# Mutations in a nanobody designed against a PRD domain-containing protein

The starting design was a 117-residue nanobody set against a largely helical site on a PRD domain-containing protein from Bacillota. No binding was measured; all structures and outcomes came from a predictive model.

Target: MDQNIKIIYEITQIIQEIANVVKYHYKIVFDEDSVYYHRFITHLKYFAERIVSNNLHENNEDDLLNVIKVKYKNAYKCIEKLDEFIHKKYNYDLTDEEKLYLTIHVERVVSKSIKSDINPNN

Starting nanobody: EVQLVESGGGLVQPGGSLRLSCVGSGRIEDYDFMGWYRQAPGQEPEFLARIGYFDRTKYADSVKGRFTISRDLAKSTVYLQMDYLKPEDTAVYYCNARDYFPIDEAWGQGTQVTVSS

Folding the sequences together gives this model.
Amino acid sequence: MDQNIKIIYEITQIIQEIANVVKYHYKIVFDEDSVYYHRFITHLKYFAERIVSNNLHENNEDDLLNVIKVKYKNAYKCIEKLDEFIHKKYNYDLTDEEKLYLTIHVERVVSKSIKSDINPNN
Amino acid sequence: EVQLVESGGGLVQPGGSLRLSCVGSGRIEDYDFMGWYRQAPGQEPEFLARIGYFDRTKYADSVKGRFTISRDLAKSTVYLQMDYLKPEDTAVYYCNARDYFPIDEAWGQGTQVTVSS
């Protein structure tokens, strides 16, 4: 099997698994036509590449994460679940910077890219 | 993709001040960072300053205490206040927008700053 194809498959699988963690945490359906959804998926691609390559990154945003934990508490809870899942399956621990920016990006996509389940004739 | 347009460059005497502006075509708060870089002829680009969530800032050591980054989200504008300018600050100054997980960055076309020697 071509090594590049195997890596692409694994990255795609990780992206789907992360999106599912978010989807099930919030009990939502994403608006896949939204620019915010596409940006979210692109962010997940770069994060998944870190998991596959096992590249460690410098952690420089420790005090900002404490602010984000309070401001975006539900998104942070989602990221804690993601951290546990990724640790268990991929033996990878999220850095504080990864938690910080994933929390922000989850909050953005959830707030801006959820399809309405109710008639929008409002 | 946001489009960025810098302005406010020009000729200034040593010790003088300039304020650069960078106007974005859309919501600049949708990016993790807005920042300023500069490049002098024959040199590598140099990071100067960035501003992120809650207006948290970071500065290069070479400009700390002299340069101040700020933004006005209602105007989709980022500013660089440059004080105590030196001939070494002569360069083309670029605004950019980017995220922590690298995706397509947006860059302006640059504005020339010349500090007379």

Numbering is sequential along each chain. CDR1 lay against target Tyr36, Arg39, Tyr101, His105 and Arg108, CDR2 covered a mostly nonpolar patch around target Ile68, and CDR3 reached between target Tyr46 and Tyr101. Each trial was compared with the reference, the best design up to that point.

Trial 1. With Y31E in CDR1 and F101I and P102L in CDR3, predicted affinity fell sharply. Binder Phe101 had nestled among target His43, Tyr46, Phe47, Arg50, Glu98 and Leu102, a pocket that isoleucine may fill poorly. The variant had no reliable placement, however, and no single mutation could be blamed.

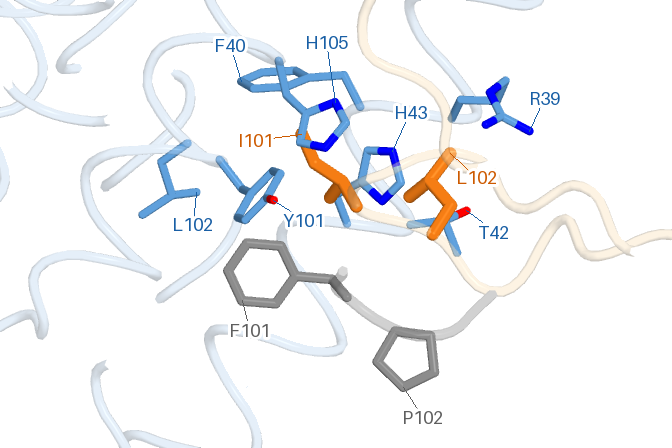
F101I and P102L overlaid on the earlier pose near target His43 and Leu102, with old side chains gray, new ones orange and target residues blue. Throughout, dashed lines are the polar contacts of just the one model drawn; the description keeps to bonds found in a majority of the models.

Trial 2. R56S in CDR2 and P102L in CDR3 raised predicted affinity, and both were kept. Binder Pro102 had met only target Tyr46; leucine lost the backbone hydrogen bond there but lay against Thr42, His43 and Tyr46. Binder Phe101 and Ile103 each shed a contact, and Ser56 only grazed target Leu64, where arginine had rested. Leucine's wider reach may have helped, although the mutations were not separated.

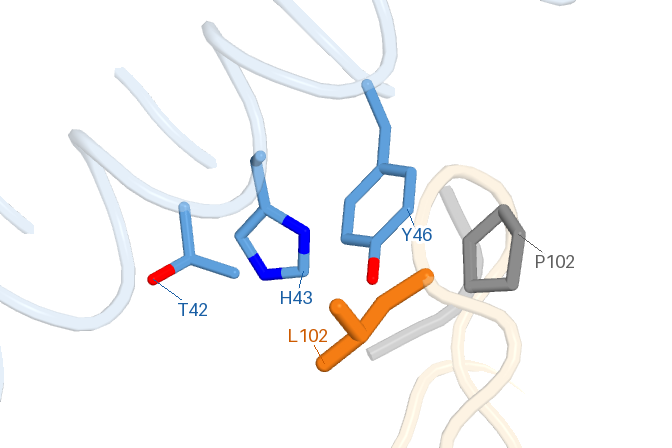
P102L beside target Thr42, His43 and Tyr46.

Trial 3. Predicted affinity rose with Y31H in CDR1, which joined the reference. The tyrosine had made no lasting target contact and the histidine merely brushed target Arg39, so the contacts did not explain the gain.

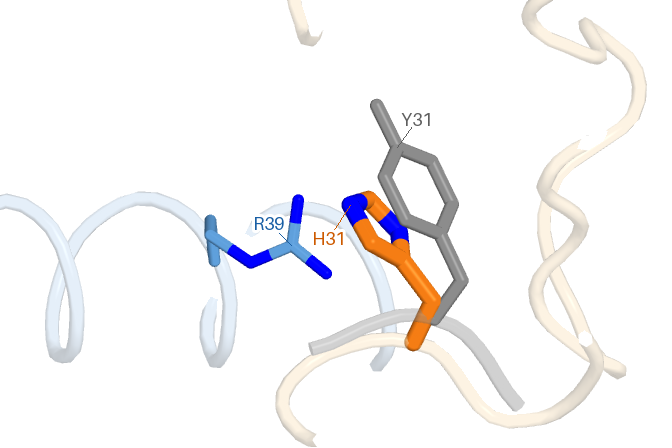
Y31H beside target Arg39.

Trial 4. Y100R in CDR3 caused a large fall in predicted affinity. Binder Tyr100 had hydrogen-bonded to target Arg50 and Glu97 while lying against Glu98 and Tyr101. The variant could not be placed with confidence; a flexible cation probably could not replace a flat ring with a hydroxyl at its tip.

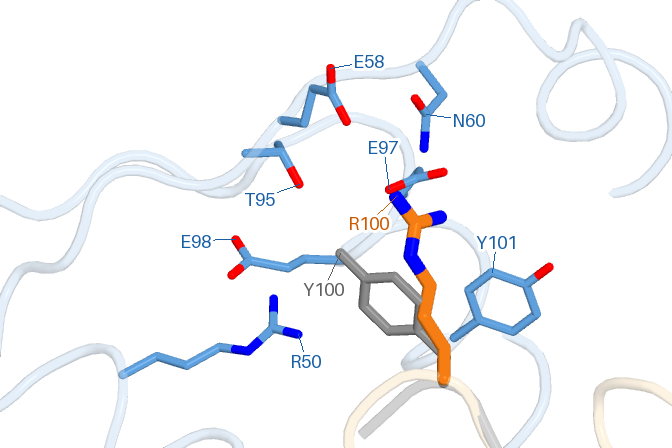
Y100R overlaid on the earlier pose near target Arg50, Glu97 and Tyr101.

Trial 5. Y53V and F54L in CDR2, with I103T in CDR3, lowered predicted affinity greatly. Binder Tyr53 had touched target Tyr101 and Ile104 and hydrogen-bonded to Arg108. Binder Phe54 had covered target Val67, Ile68, Lys71 and Tyr72, and binder Ile103 had met target Tyr46. All three side chains shrank, but without a dependable pose the cause remained unclear.

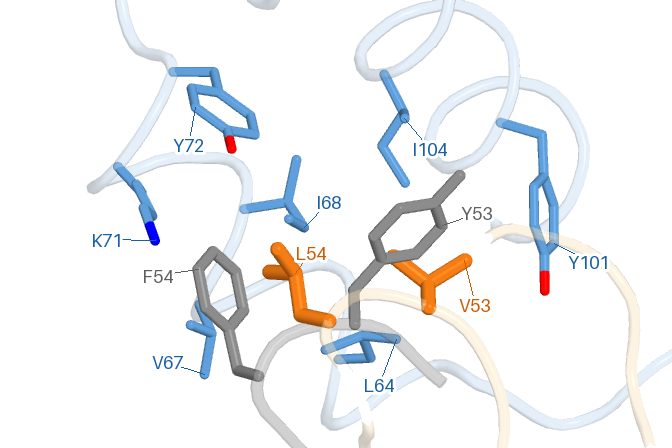
Y53V and F54L near target Ile68, Tyr101 and Ile104.

Trial 6. When R50D, Y53V and F54L were combined in CDR2, predicted affinity rose, and all three were carried forward. Binder Val53 lost the bond to target Arg108 but kept Tyr101 and Ile104 and added Ile68. Binder Leu54 retained target Val67, Ile68 and Lys71, while binder Glu29 gained a backbone hydrogen bond to target Arg108. Aliphatic side chains thus appeared to suit this patch. Binder position 50 had no steady target contact before or after, so the contacts did not explain the contrast with trial 5.

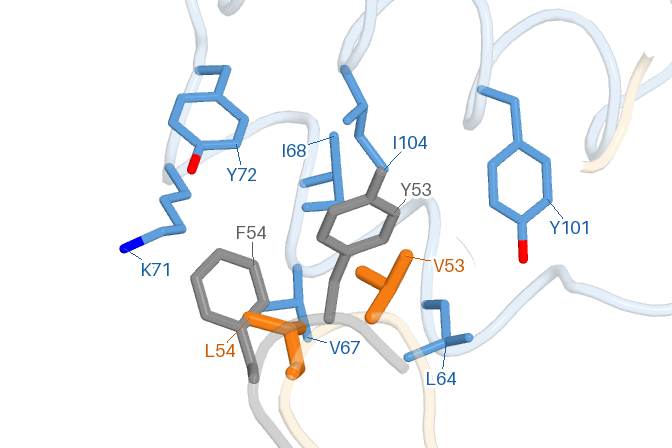
Y53V and F54L among target Val67, Ile68, Lys71 and Ile104.

Trial 7. A steep fall in predicted affinity followed D99S, Y100F and L102M in CDR3, and no trustworthy pose emerged. Serine removed the charge with which binder Asp99 had formed a salt bridge to target Arg39, phenylalanine lacked the hydroxyl of binder Tyr100, and methionine replaced the branched leucine beside target Tyr46. Either polar loss could have mattered.

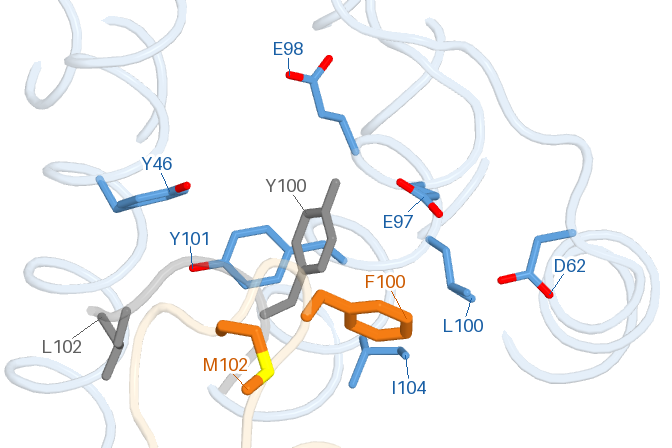
Y100F and L102M near target Tyr46, Glu97 and Tyr101.

Trial 8. D32Y in CDR1 sent predicted affinity far down. Binder Asp32 had sat against target Tyr101 and hydrogen-bonded to His105. The variant's position was uncertain, but tyrosine plausibly could not reproduce the short carboxylate's bond.

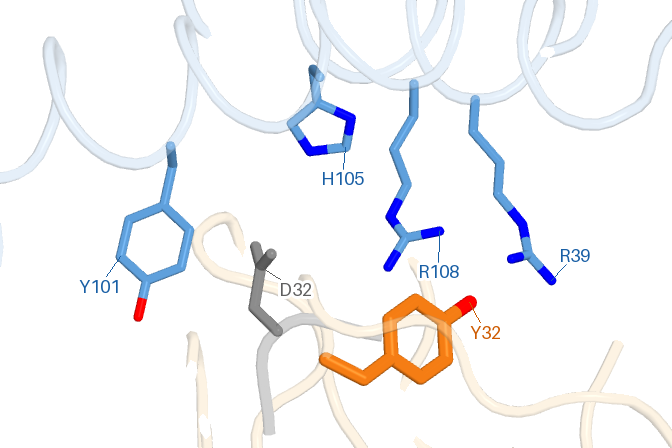
D32Y near target Tyr101, His105 and Arg108.

Trial 9. For F33Y in CDR1 with Y100I and L102D in CDR3, predicted affinity fell heavily and the docking became unreliable. A hydroxyl was added to binder Phe33, which had leaned on target Tyr101; binder position 100 lost its hydrogen-bonding ring; and a charge replaced the leucine against target Thr42, His43 and Tyr46. Their separate effects were unresolved.

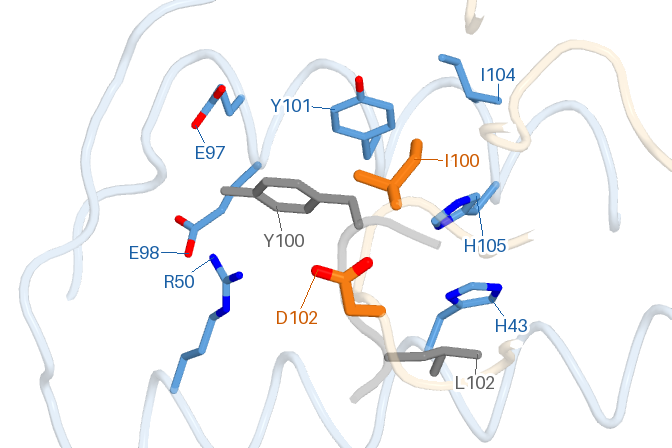
Y100I and L102D overlaid on the earlier pose near target His43, Arg50 and Glu97.

Trial 10. V53S and L54I in CDR2 reduced predicted affinity by a wide margin. Binder Ser53 only skimmed target Ile104 and Arg108, giving up valine's nonpolar contacts. Binder Ile54 kept target Ile68 but lost Val67 and Lys71, and the bond from binder Glu29 to target Arg108 disappeared. The patch seemed to need both nonpolar character and suitable shape.

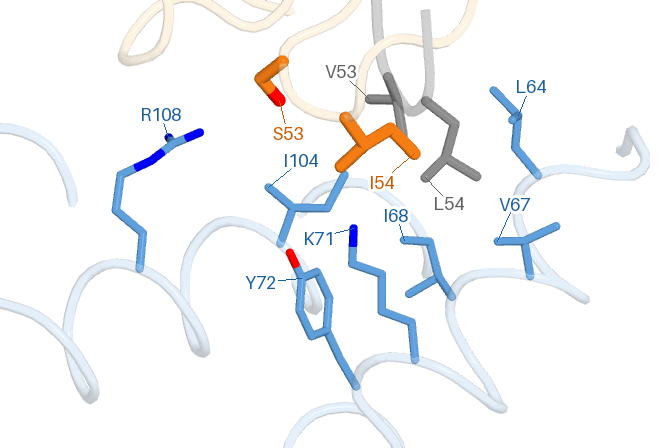
V53S and L54I near target Val67, Ile68 and Ile104.

Trial 11. I103T in CDR3 left predicted affinity about level and was not adopted. Binder Ile103 had rested on target Tyr46, which threonine scarcely reached. This contact apparently contributed little, at least in this reference.

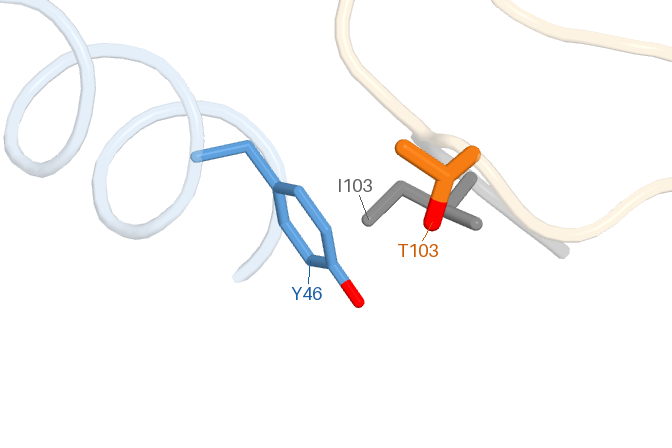
I103T beside target Tyr46.

Trial 12. Predicted affinity fell markedly with L54R in CDR2. Binder Leu54 had covered target Val67, Ile68 and Lys71. No reliable complex was obtained, perhaps because arginine brought a positive charge onto nonpolar surface next to a lysine.

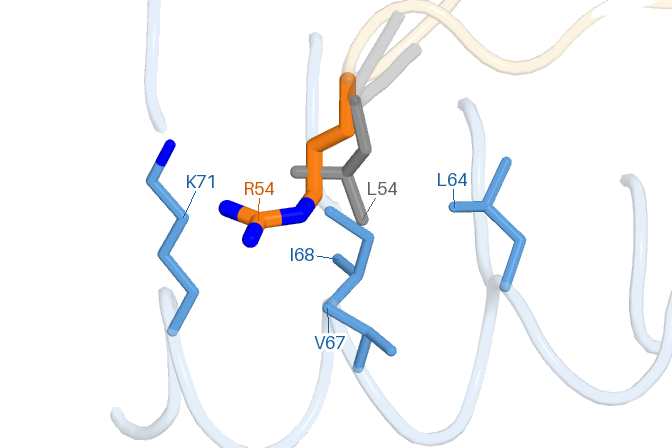
L54R near target Val67, Ile68 and Lys71.

Trial 13. D32L in CDR1 produced a large fall in predicted affinity and no credible pose. Leucine is close to aspartate in shape, but its side chain cannot hydrogen-bond to target His105. Together with D32Y, this suggested a need for the small, polar carboxylate.

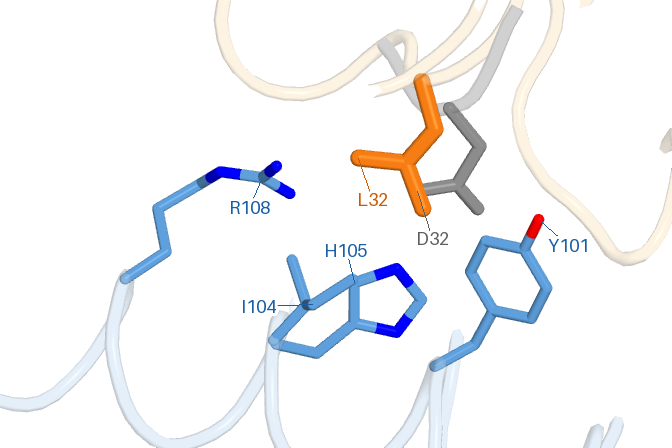
D32L overlaid on the earlier pose near target Tyr101 and His105.

Trial 14. With D30L and D32N in CDR1 and Y100F in CDR3, predicted affinity fell a long way. Binder Asp30 had hydrogen-bonded to target Tyr36 and formed a salt bridge with Arg108. The variant, which could not be reliably positioned, lacked two negative charges facing a basic surface as well as the Tyr100 hydroxyl; any of these losses may have contributed.

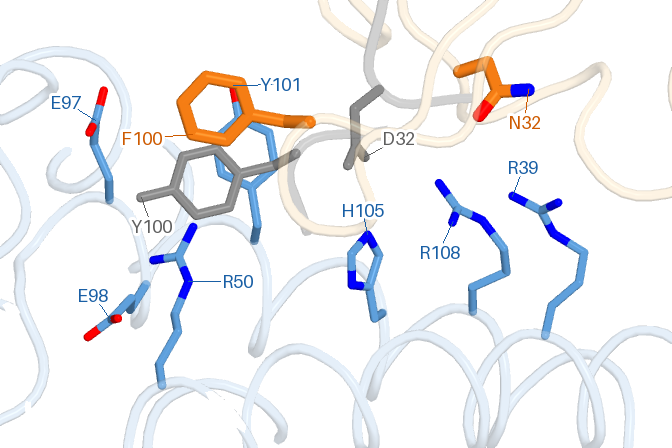
D32N and Y100F overlaid on the earlier pose near target Arg50, Glu97 and His105.

Trial 15. D30E, L54Y and Y100V, one in each CDR, cut predicted affinity severely and left the pose in doubt. Glutamate kept the charge facing target Arg108 but lengthened the side chain, tyrosine added bulk beside target Ile68, and valine could not hydrogen-bond to target Arg50 or Glu97. The last loss echoed the other mutations at position 100, but was not isolated.

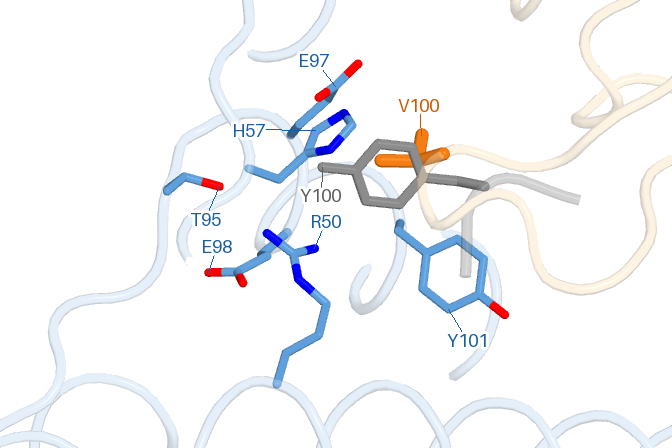
Y100V near target Arg50, Glu97 and Tyr101.

Trial 16. D99N, Y100K and F101I in CDR3 brought another steep fall in predicted affinity, with no dependable placement. They removed the charge paired with target Arg39 and two rings, including binder Phe101, which had been enclosed by target Phe47, Arg50, Glu98, Tyr101, Leu102 and His105. The combined loss probably deprived the loop of its anchor.

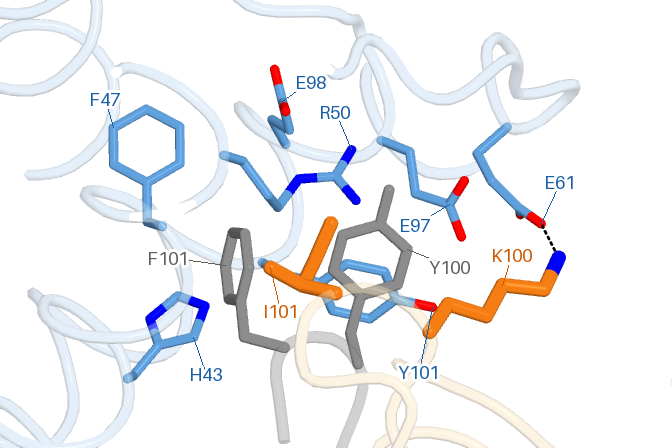
Y100K and F101I near target Phe47, Arg50 and Glu97.

The best design was that of trial 6, carrying Y31H, R50D, Y53V, F54L, R56S and P102L. Its predicted affinity was far above that of the start, and its interface was modelled with confidence.

Final nanobody: EVQLVESGGGLVQPGGSLRLSCVGSGRIEDHDFMGWYRQAPGQEPEFLADIGVLDSTKYADSVKGRFTISRDLAKSTVYLQMDYLKPEDTAVYYCNARDYFLIDEAWGQGTQVTVSS

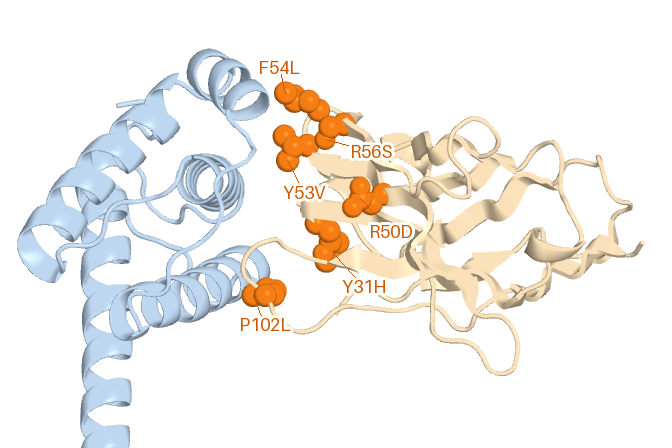
The final complex, with the target pale blue, the binder pale orange and side chains differing from the start as orange spheres.

Against this target, the predictions favored an aromatic CDR3 anchor: binder Tyr100 bonded to target Arg50 and Glu97, and binder Phe101 in the pocket by target Phe47. They favored aspartates at binder positions 30, 32 and 99, facing target Arg108, His105 and Arg39. Of these five positions, only 32 and 100 were tested alone. Nonpolar side chains suited the rest, with binder Phe33 on target Tyr101, binder Val53 and Leu54 around target Ile68, and binder Leu102 beside target Tyr46, while position 103 tolerated threonine. The predictions disfavored replacing Asp32 or Tyr100, placing arginine at 54, and pairing serine at 53 with isoleucine at 54.